# Designing a nanobody against the Maricaulis ParE toxin

The site on ParE, the toxin of a Maricaulis parDE type II toxin-antitoxin system, posed a mixed chemical problem. Its helices and neighbouring strand set leucines among acidic and basic side chains, so a binder had to cover greasy surface while accommodating both charges. All structures and binding changes here were predicted by computation, and none was checked by experiment.

Target sequence: MFQLVLTRPALDDLDHIARYIYTETGSIAAAQGFLEKLLARSRSMAASPFELGRPREELGPGIRSSVVGNYLIMTRYQGDVLLVLRYVEGHRALAHLLDEPPDP

Starting nanobody: QVQLVESGGGLVQAGGSLRLSCAASGIISDILMMGWYRQAPGKERELVAGIFISSGSTYYADSVKGRFTISRDNAKNTVYLQMNSLKPEDTAVYYCAALDINSPRALYWGQGTQVTVSS

This is the structural model for those sequences.
């Protein structure tokens, strides 16, 4: 069992996701519902006795990813902490985490 | 654990104003978002306003946009709902709610405060 901790970038991601959904649907209930889904998944991962998620060592040491809808939860396990690094949409954000510009 | 205490409800004439308060206490460092729901007799509870605690971003249902303003006092861990230009349709029990990052619950709820708008 791990303590769930969100980084500041992960908190900012949740705000951005909520605003995006609100802008697209006009519904604060839909935005809040999806945030609840992301958090419920994150808490479920922290409650597991095992480290969950697909290893993503190419993005950095100990980084793992887990899928929720069109989003990924990017995590790192550190002792008894499950650290959420980012909540990101699909594979598009993985290039950003590598700090590589998508430019030619 | 989070406890939420609402206040500020009451009876007001149409066109009038009320300000609701919701004080949060307990383990509050992990609150992501706070908001106000309302439930009129015979209707489902609806989310009317929300505020994202870290950024202060605010969100409103179309039925209250332009009339209601949600805000917070960082020092007091309190959110407010300023309700202006009240209509009889706004009559409901108003509930404060908090979305907590680490709670096994989806939402924490207050006890509710009655708002009655007379025509």

Numbering runs sequentially along each chain, without an antibody scheme. Every change was to the binder and was made on the working design, the best so far.

In the starting model, CDR2 lay against the helix carrying target L14, D15 and R19. Framework residues met target Y22, I28 and Q32, while CDR3 reached target L4, L6, E36, L39 and R43.

## 1. S103D and P104Y

Benchmarked against the starting design, the S103D and P104Y variant ranked far lower for predicted binding. In CDR3, S103 had hydrogen-bonded through its backbone to target R43, while P104 had no stable contact. The variant could not be placed reliably, leaving the cause unclear.

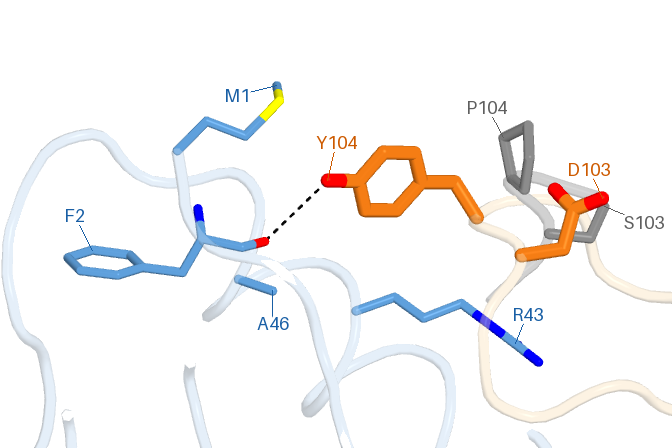
S103D and P104Y are shown near target M1, F2, R43 and A46, with old side chains gray, new ones orange and target residues blue. Each close-up shows one of several predicted models, with close polar atoms joined by dashes; the description keeps to bonds found in a majority of the models.

## 2. S54R and S57N

Predicted affinity for the S54R and S57N variant went up. In CDR2, S54 had only grazed target R8. Arginine packed against target R8 and L11 and formed a salt bridge with D12, which plausibly outweighed the like charge of R8. N57 kept serine's hydrogen bond to target D15 but traded the one to R19 for packing. Both changes were carried forward.

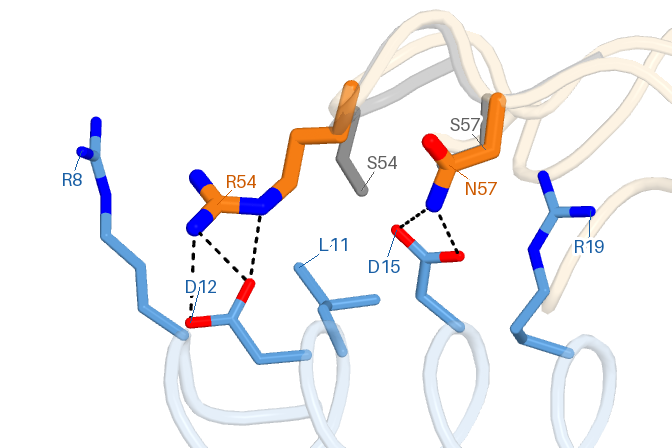
S54R and S57N are shown with target R8, L11, D12, D15 and R19.

## 3. L32I and Y59H

With L32I and Y59H, modelled binding seemed far weaker than for the working design. L32 in CDR1 had rested on target L14, and Y59 in CDR2 had bonded to target D15 while covering A18, R19, Y22 and I28. No dependable pose emerged, though a smaller, more polar histidine might have covered that patch poorly.

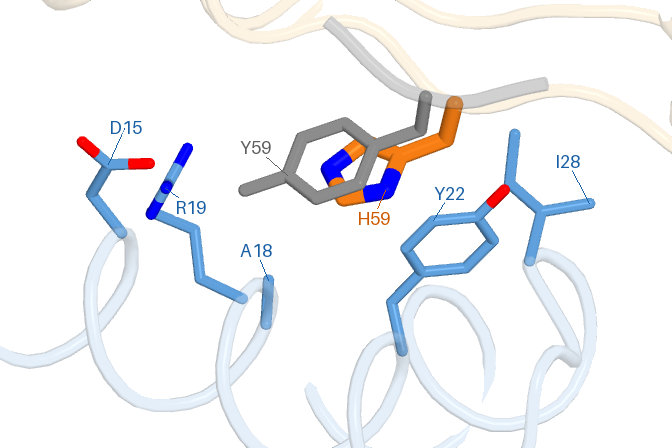
Y59H is shown with target D15, A18, R19, Y22 and I28.

## 4. T58G and S103T

Swapping in T58G and S103T gave a much weaker predicted binder. Position 58 in CDR2 lost its backbone hydrogen bond to target R19, while T103 kept the one to target R43. Glycine may have loosened the backbone, but the contacts hardly explained so large a drop.

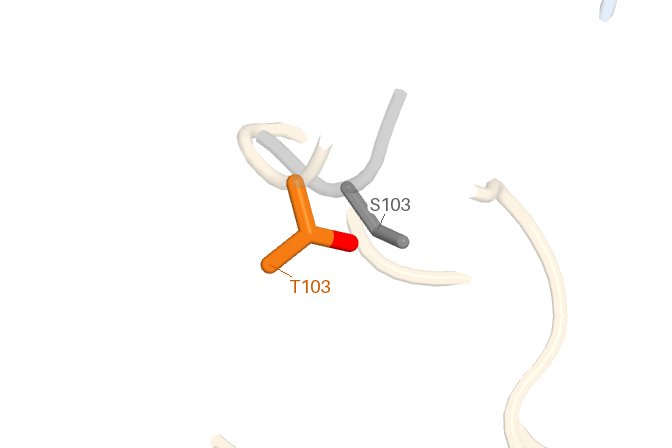
S103T is shown with no target residue near enough to draw.

## 5. S55Y and N102D

Once S55Y and N102D were introduced, the binder was predicted to be far weaker. S55 in CDR2 had hydrogen-bonded to target D15, and N102 in CDR3 had brushed target L4 and R43. Tyrosine may have been too bulky, although the pose was too uncertain to tell.

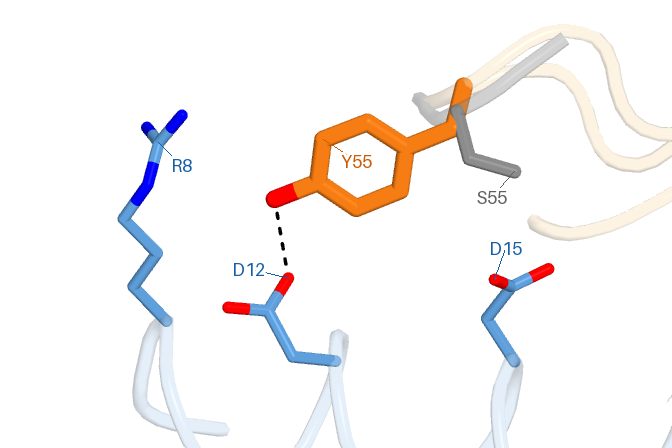
S55Y is shown with target R8, D12 and D15.

## 6. T58A and N102Q

The predicted effect of T58A and N102Q was stronger binding. Q102 hydrogen-bonded to the backbone of target L4, perhaps because its extra methylene reached the strand more easily. Like glycine, A58 gave up the bond to target R19, so that bond appeared dispensable. Both changes joined the working design.

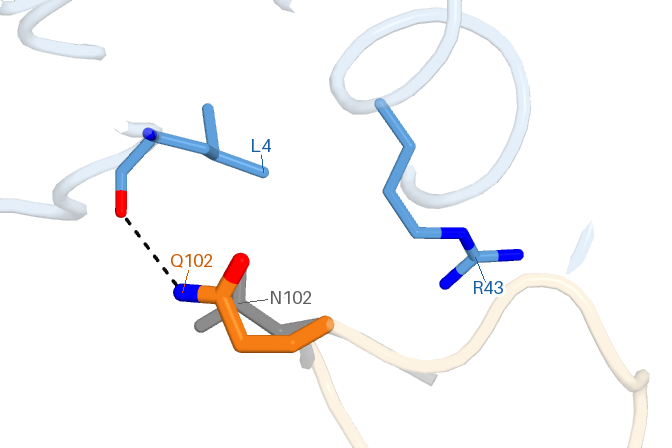
N102Q is shown with target L4 and R43.

## 7. M34V and F52I

Set against the working design, the M34V and F52I variant ranked higher for predicted binding. Neither residue at CDR1 position 34 made steady contact. F52 in CDR2 had touched target L14, D15, A18 and L35, whereas isoleucine touched only D15. Binder M33 gained packing on target Q32, and binder R54 lost its packing on R8. The loops may have settled better, but the contacts gave no clear explanation. Both changes were kept.

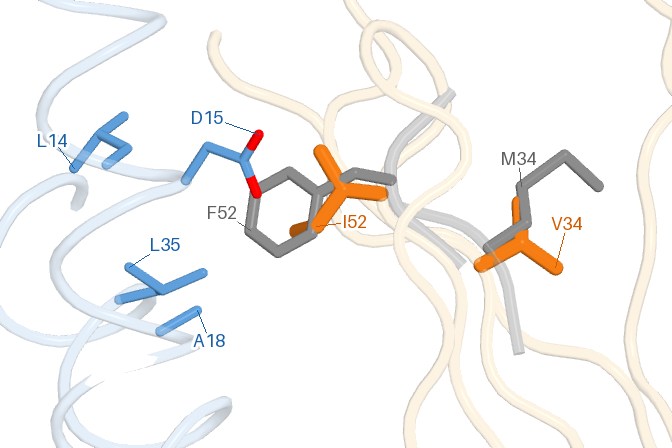
M34V and F52I are shown with target L14, D15, A18 and L35.

## 8. I52F and N57S

Computed affinity for the I52F and N57S variant went down. Phenylalanine recovered its broad packing, S57 still bonded to target D15, and binder Y59 regained a bond to D15, but binder M33 left target Q32. Wider contact did not ensure a better prediction, and V34 did not compensate for the two reversions.

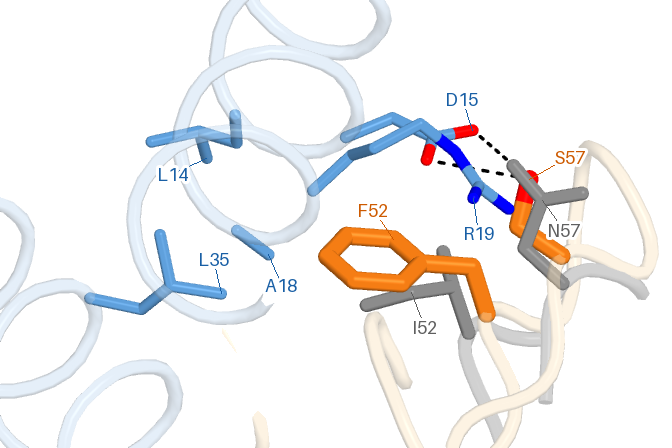
I52F and N57S are shown with target L14, D15, A18, R19 and L35.

## 9. Y59N and A106S

For Y59N with A106S, predicted binding looked weaker than for the working design. N59 kept target Y22 and I28 but lost A18 and R19, although binder N57 now touched R19. In CDR3, serine only skimmed target E36, where alanine had packed. Either loss of packing could have mattered.

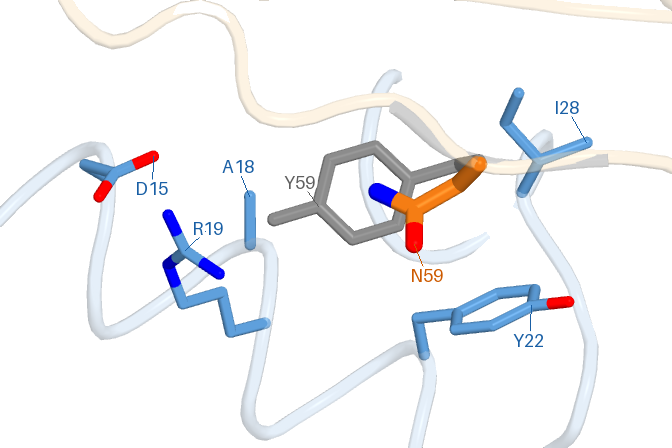
Y59N is shown with target D15, A18, R19, Y22 and I28.

## 10. S55K and Q102D

With S55K and Q102D swapped in, the binder ended up far weaker in the prediction. K55 formed a salt bridge with target D12, and binder R54 gained one with D15. However, binder positions 55 and 57 lost their hydrogen bonds to target D15, and L32 and I52 lost packing. D102, an acid unable to donate glutamine's hydrogen bond, lost its hold on target L4. The new charge pairs seemed a poor exchange.

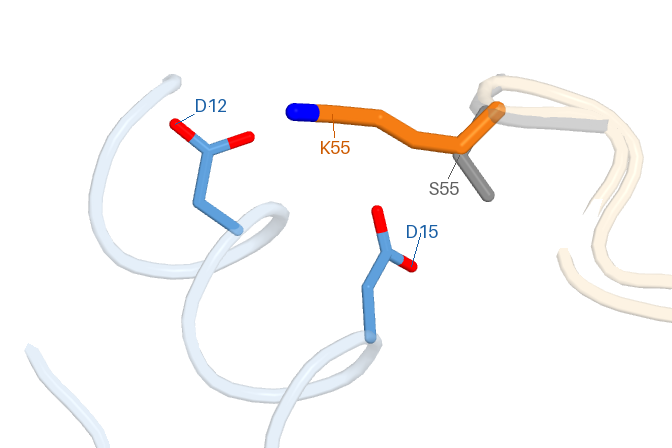
S55K is shown with target D12 and D15.

## 11. Y59I and A106Y

After Y59I and A106Y went in, modelled binding became weaker. Like asparagine, I59 touched target Y22 and I28 but missed A18 and R19, suggesting that hydrophobicity could not replace the ring's reach. Y106 packed on target E36 as alanine had, and added packing elsewhere did not compensate.

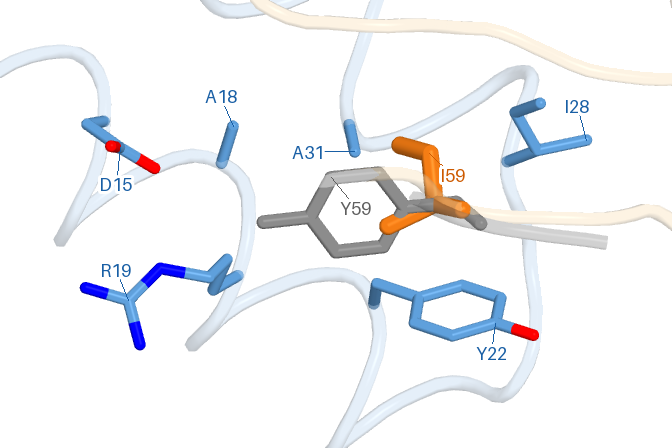
Y59I is shown with target D15, A18, R19, Y22, I28 and A31.

## 12. S55R and L107I

The expected effect of S55R and L107I was much weaker binding. R55 paired with target D12 and lay against D15, while D15 lost its hydrogen bonds from binder 55 and 57 and its packing with I52. CDR3 position 107 remained marginal. The resemblance to lysine suggested that long side chains at 55 disturbed the arrangement around D15.

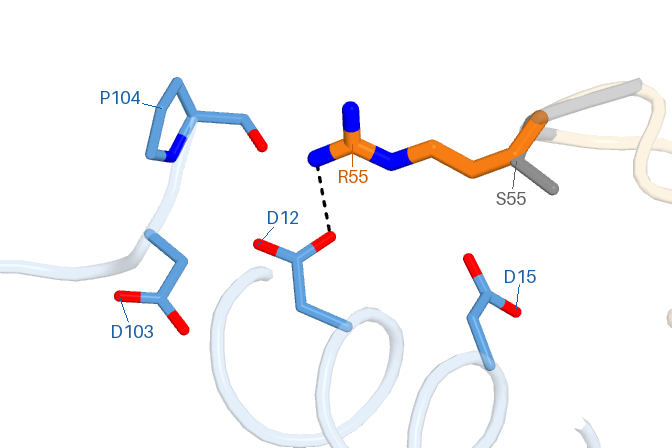
S55R is shown with target D12, D15, D103 and P104.

## 13. L32N and S103I

Compared with the working design, the L32N and S103I variant ranked far lower for predicted binding. It yielded no trustworthy pose. A polar amide would be a poor substitute for leucine against target L14, but isoleucine at 103, beside target R43, could equally have been responsible.

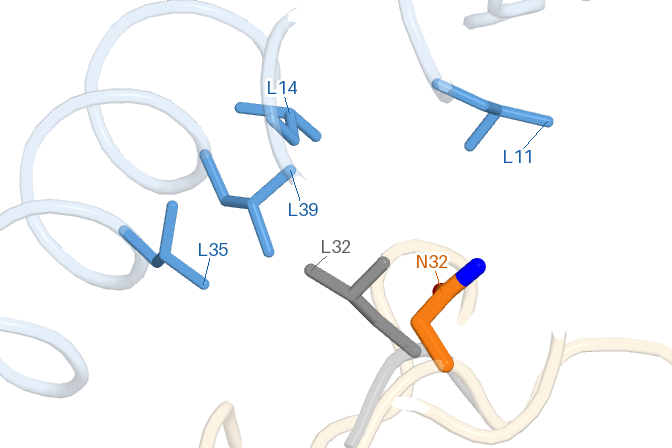
L32N is shown laid onto the earlier design's pose, with target L11, L14, L35 and L39.

## 14. L99R and S103L

Predicted affinity for the L99R and S103L variant fell sharply. L99 in CDR3 had packed on target E36 and L39, and S103 had held target R43 by its backbone. Arginine might have paired with E36, but it would also have brought charge near L39 and R43. Without a credible pose, this remained conjecture.

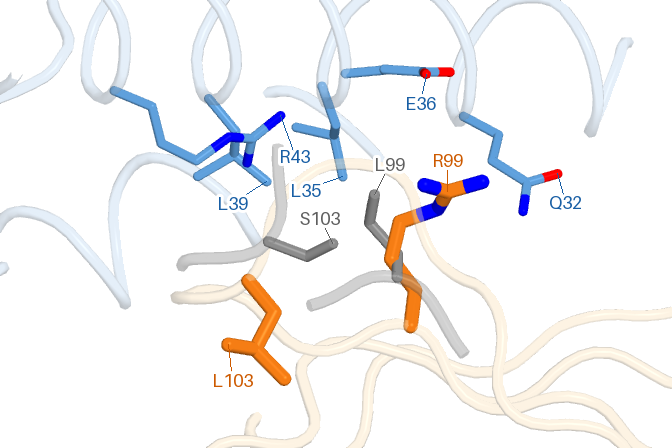
L99R and S103L are shown with target Q32, L35, E36, L39 and R43.

## 15. N57D and L99Y

With N57D and L99Y, computed binding appeared far weaker than for the working design. D57 formed a salt bridge with target R19, but both it and binder S55 lost their bonds to target D15, plausibly through repulsion between the acids. Y99 kept leucine's contacts, while binder L32 lost target L14.

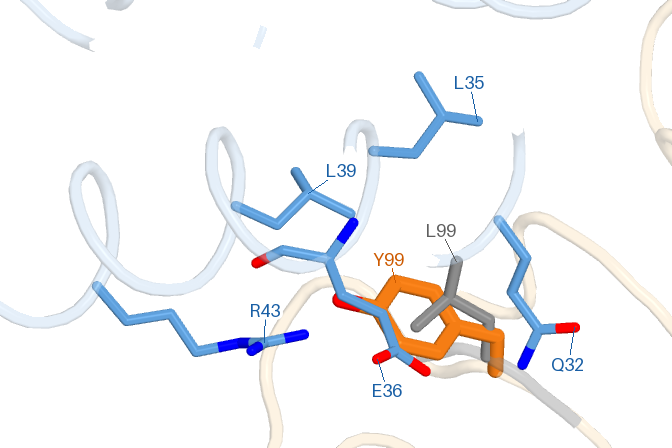
L99Y is shown with target Q32, L35, E36, L39 and R43.

## 16. N57Y and S103Y

Substituting N57Y and S103Y left a much weaker predicted binder. Y57 lay against target R19 without bonding to D15, Y103 lost the backbone bond to target R43, and binder L32 left target L14. Both rings may have been too large to preserve the polar contacts.

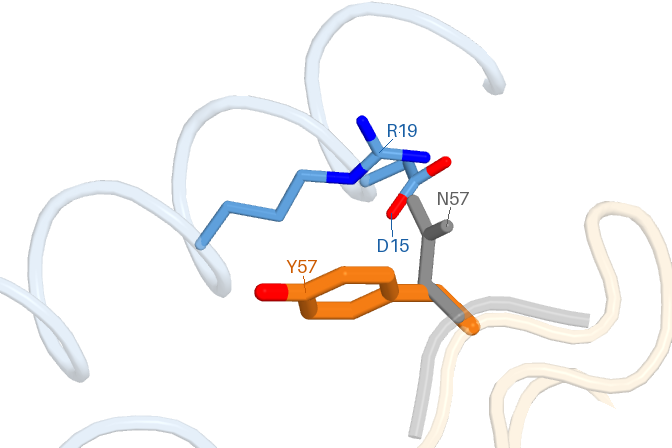
N57Y is shown with target D15 and R19.

## 17. S55N and I101Y

Once S55N and I101Y were made, predicted binding became far weaker. N55 still bonded to target D15, and Y101 in CDR3 kept isoleucine's packing on target L6 and L39 and its backbone bond to R43. Only binder I52's contact with D15 disappeared, leaving the size of the drop unexplained.

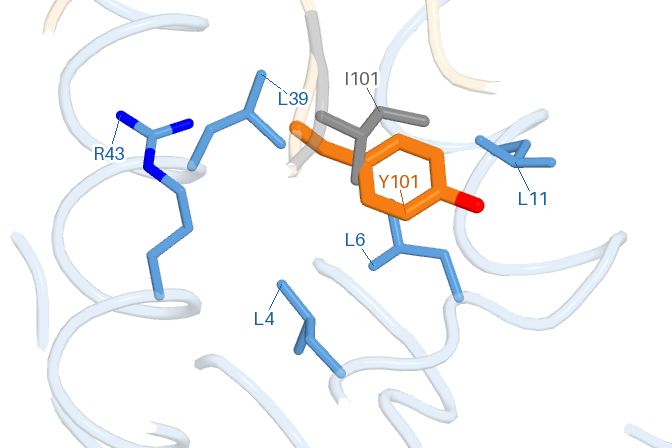
I101Y is shown with target L4, L6, L11, L39 and R43.

## 18. Y59E and D100R

The modelled effect of Y59E and D100R was far weaker binding. E59 lost target A18 and R19 and placed a charge against Y22 and I28. R100 in CDR3 kept the backbone bond to target R43, though the two arginines may have repelled each other. Binder I101 also lost target L39.

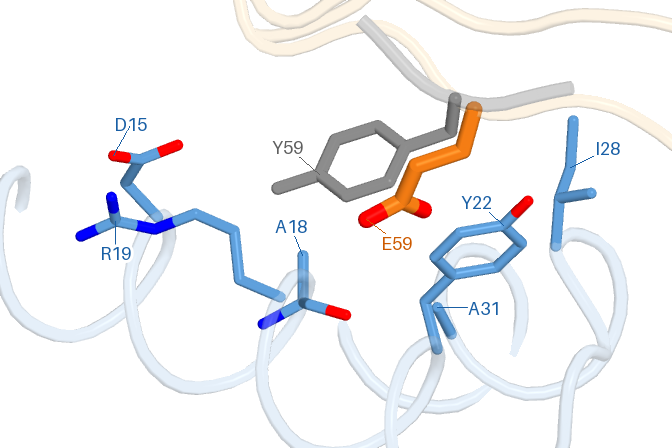
Y59E is shown with target D15, A18, R19, Y22, I28 and A31.

## 19. G50K and L107Y

Benchmarked against the working design, the G50K and L107Y variant ranked far lower for predicted binding. Both positions had been marginal contacts. K50 in CDR2 now bonded to target Q32, and Y107 to Q32 and E36. Despite these and other gains, binder Y37, L32 and L99 lost target Q32, L14 and E36 respectively, suggesting that the added bulk displaced existing contacts.

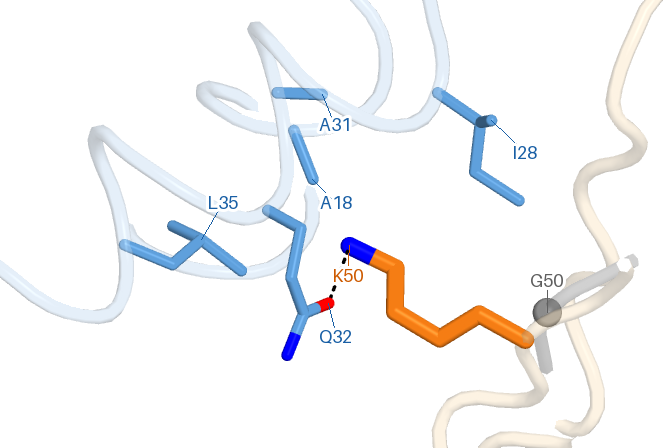
G50K is shown with target A18, I28, A31, Q32 and L35.

## What this target wants from a binder

The best design was variant 7, carrying M34V, F52I, S54R, S57N, T58A and N102Q. It had a confidently modelled interface and was predicted to bind far better than the start.

Final nanobody: QVQLVESGGGLVQAGGSLRLSCAASGIISDILMVGWYRQAPGKERELVAGIIIRSGNAYYADSVKGRFTISRDNAKNTVYLQMNSLKPEDTAVYYCAALDIQSPRALYWGQGTQVTVSS

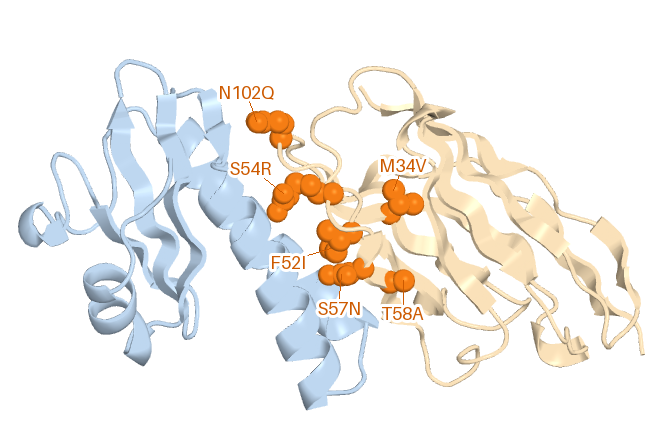
The whole final complex is shown with the target pale blue, the binder pale orange and side chains that differ from the start as orange spheres.

Changes always came in pairs, so preferences at single positions remained inferences. In CDR2, the predictions favored arginine at 54 for target L11 and D12, small neutral hydrogen-bond donors at 55 and 57 for target D15, and isoleucine at 52. They favored tyrosine at 59, spanning target A18, R19, Y22 and I28.

Elsewhere, they favored aliphatic side chains at binder 32, 99 and 101 against the target's leucines, and glutamine at 102 for the backbone of target L4. The backbone of binder 100, 101 and 103 held target R43, and every variant that replaced S103 fared far worse. Binder M33, Y37, L47, Y60 and K65, never varied, supplied contacts with target Y22, I28 and Q32.

The predictions argued against enlarging binder 50, 55 or 103, putting an acid at 57 or 102, or shrinking Y59. Above all, they disfavored new salt bridges that came at the cost of the hydrogen bonds to target D15.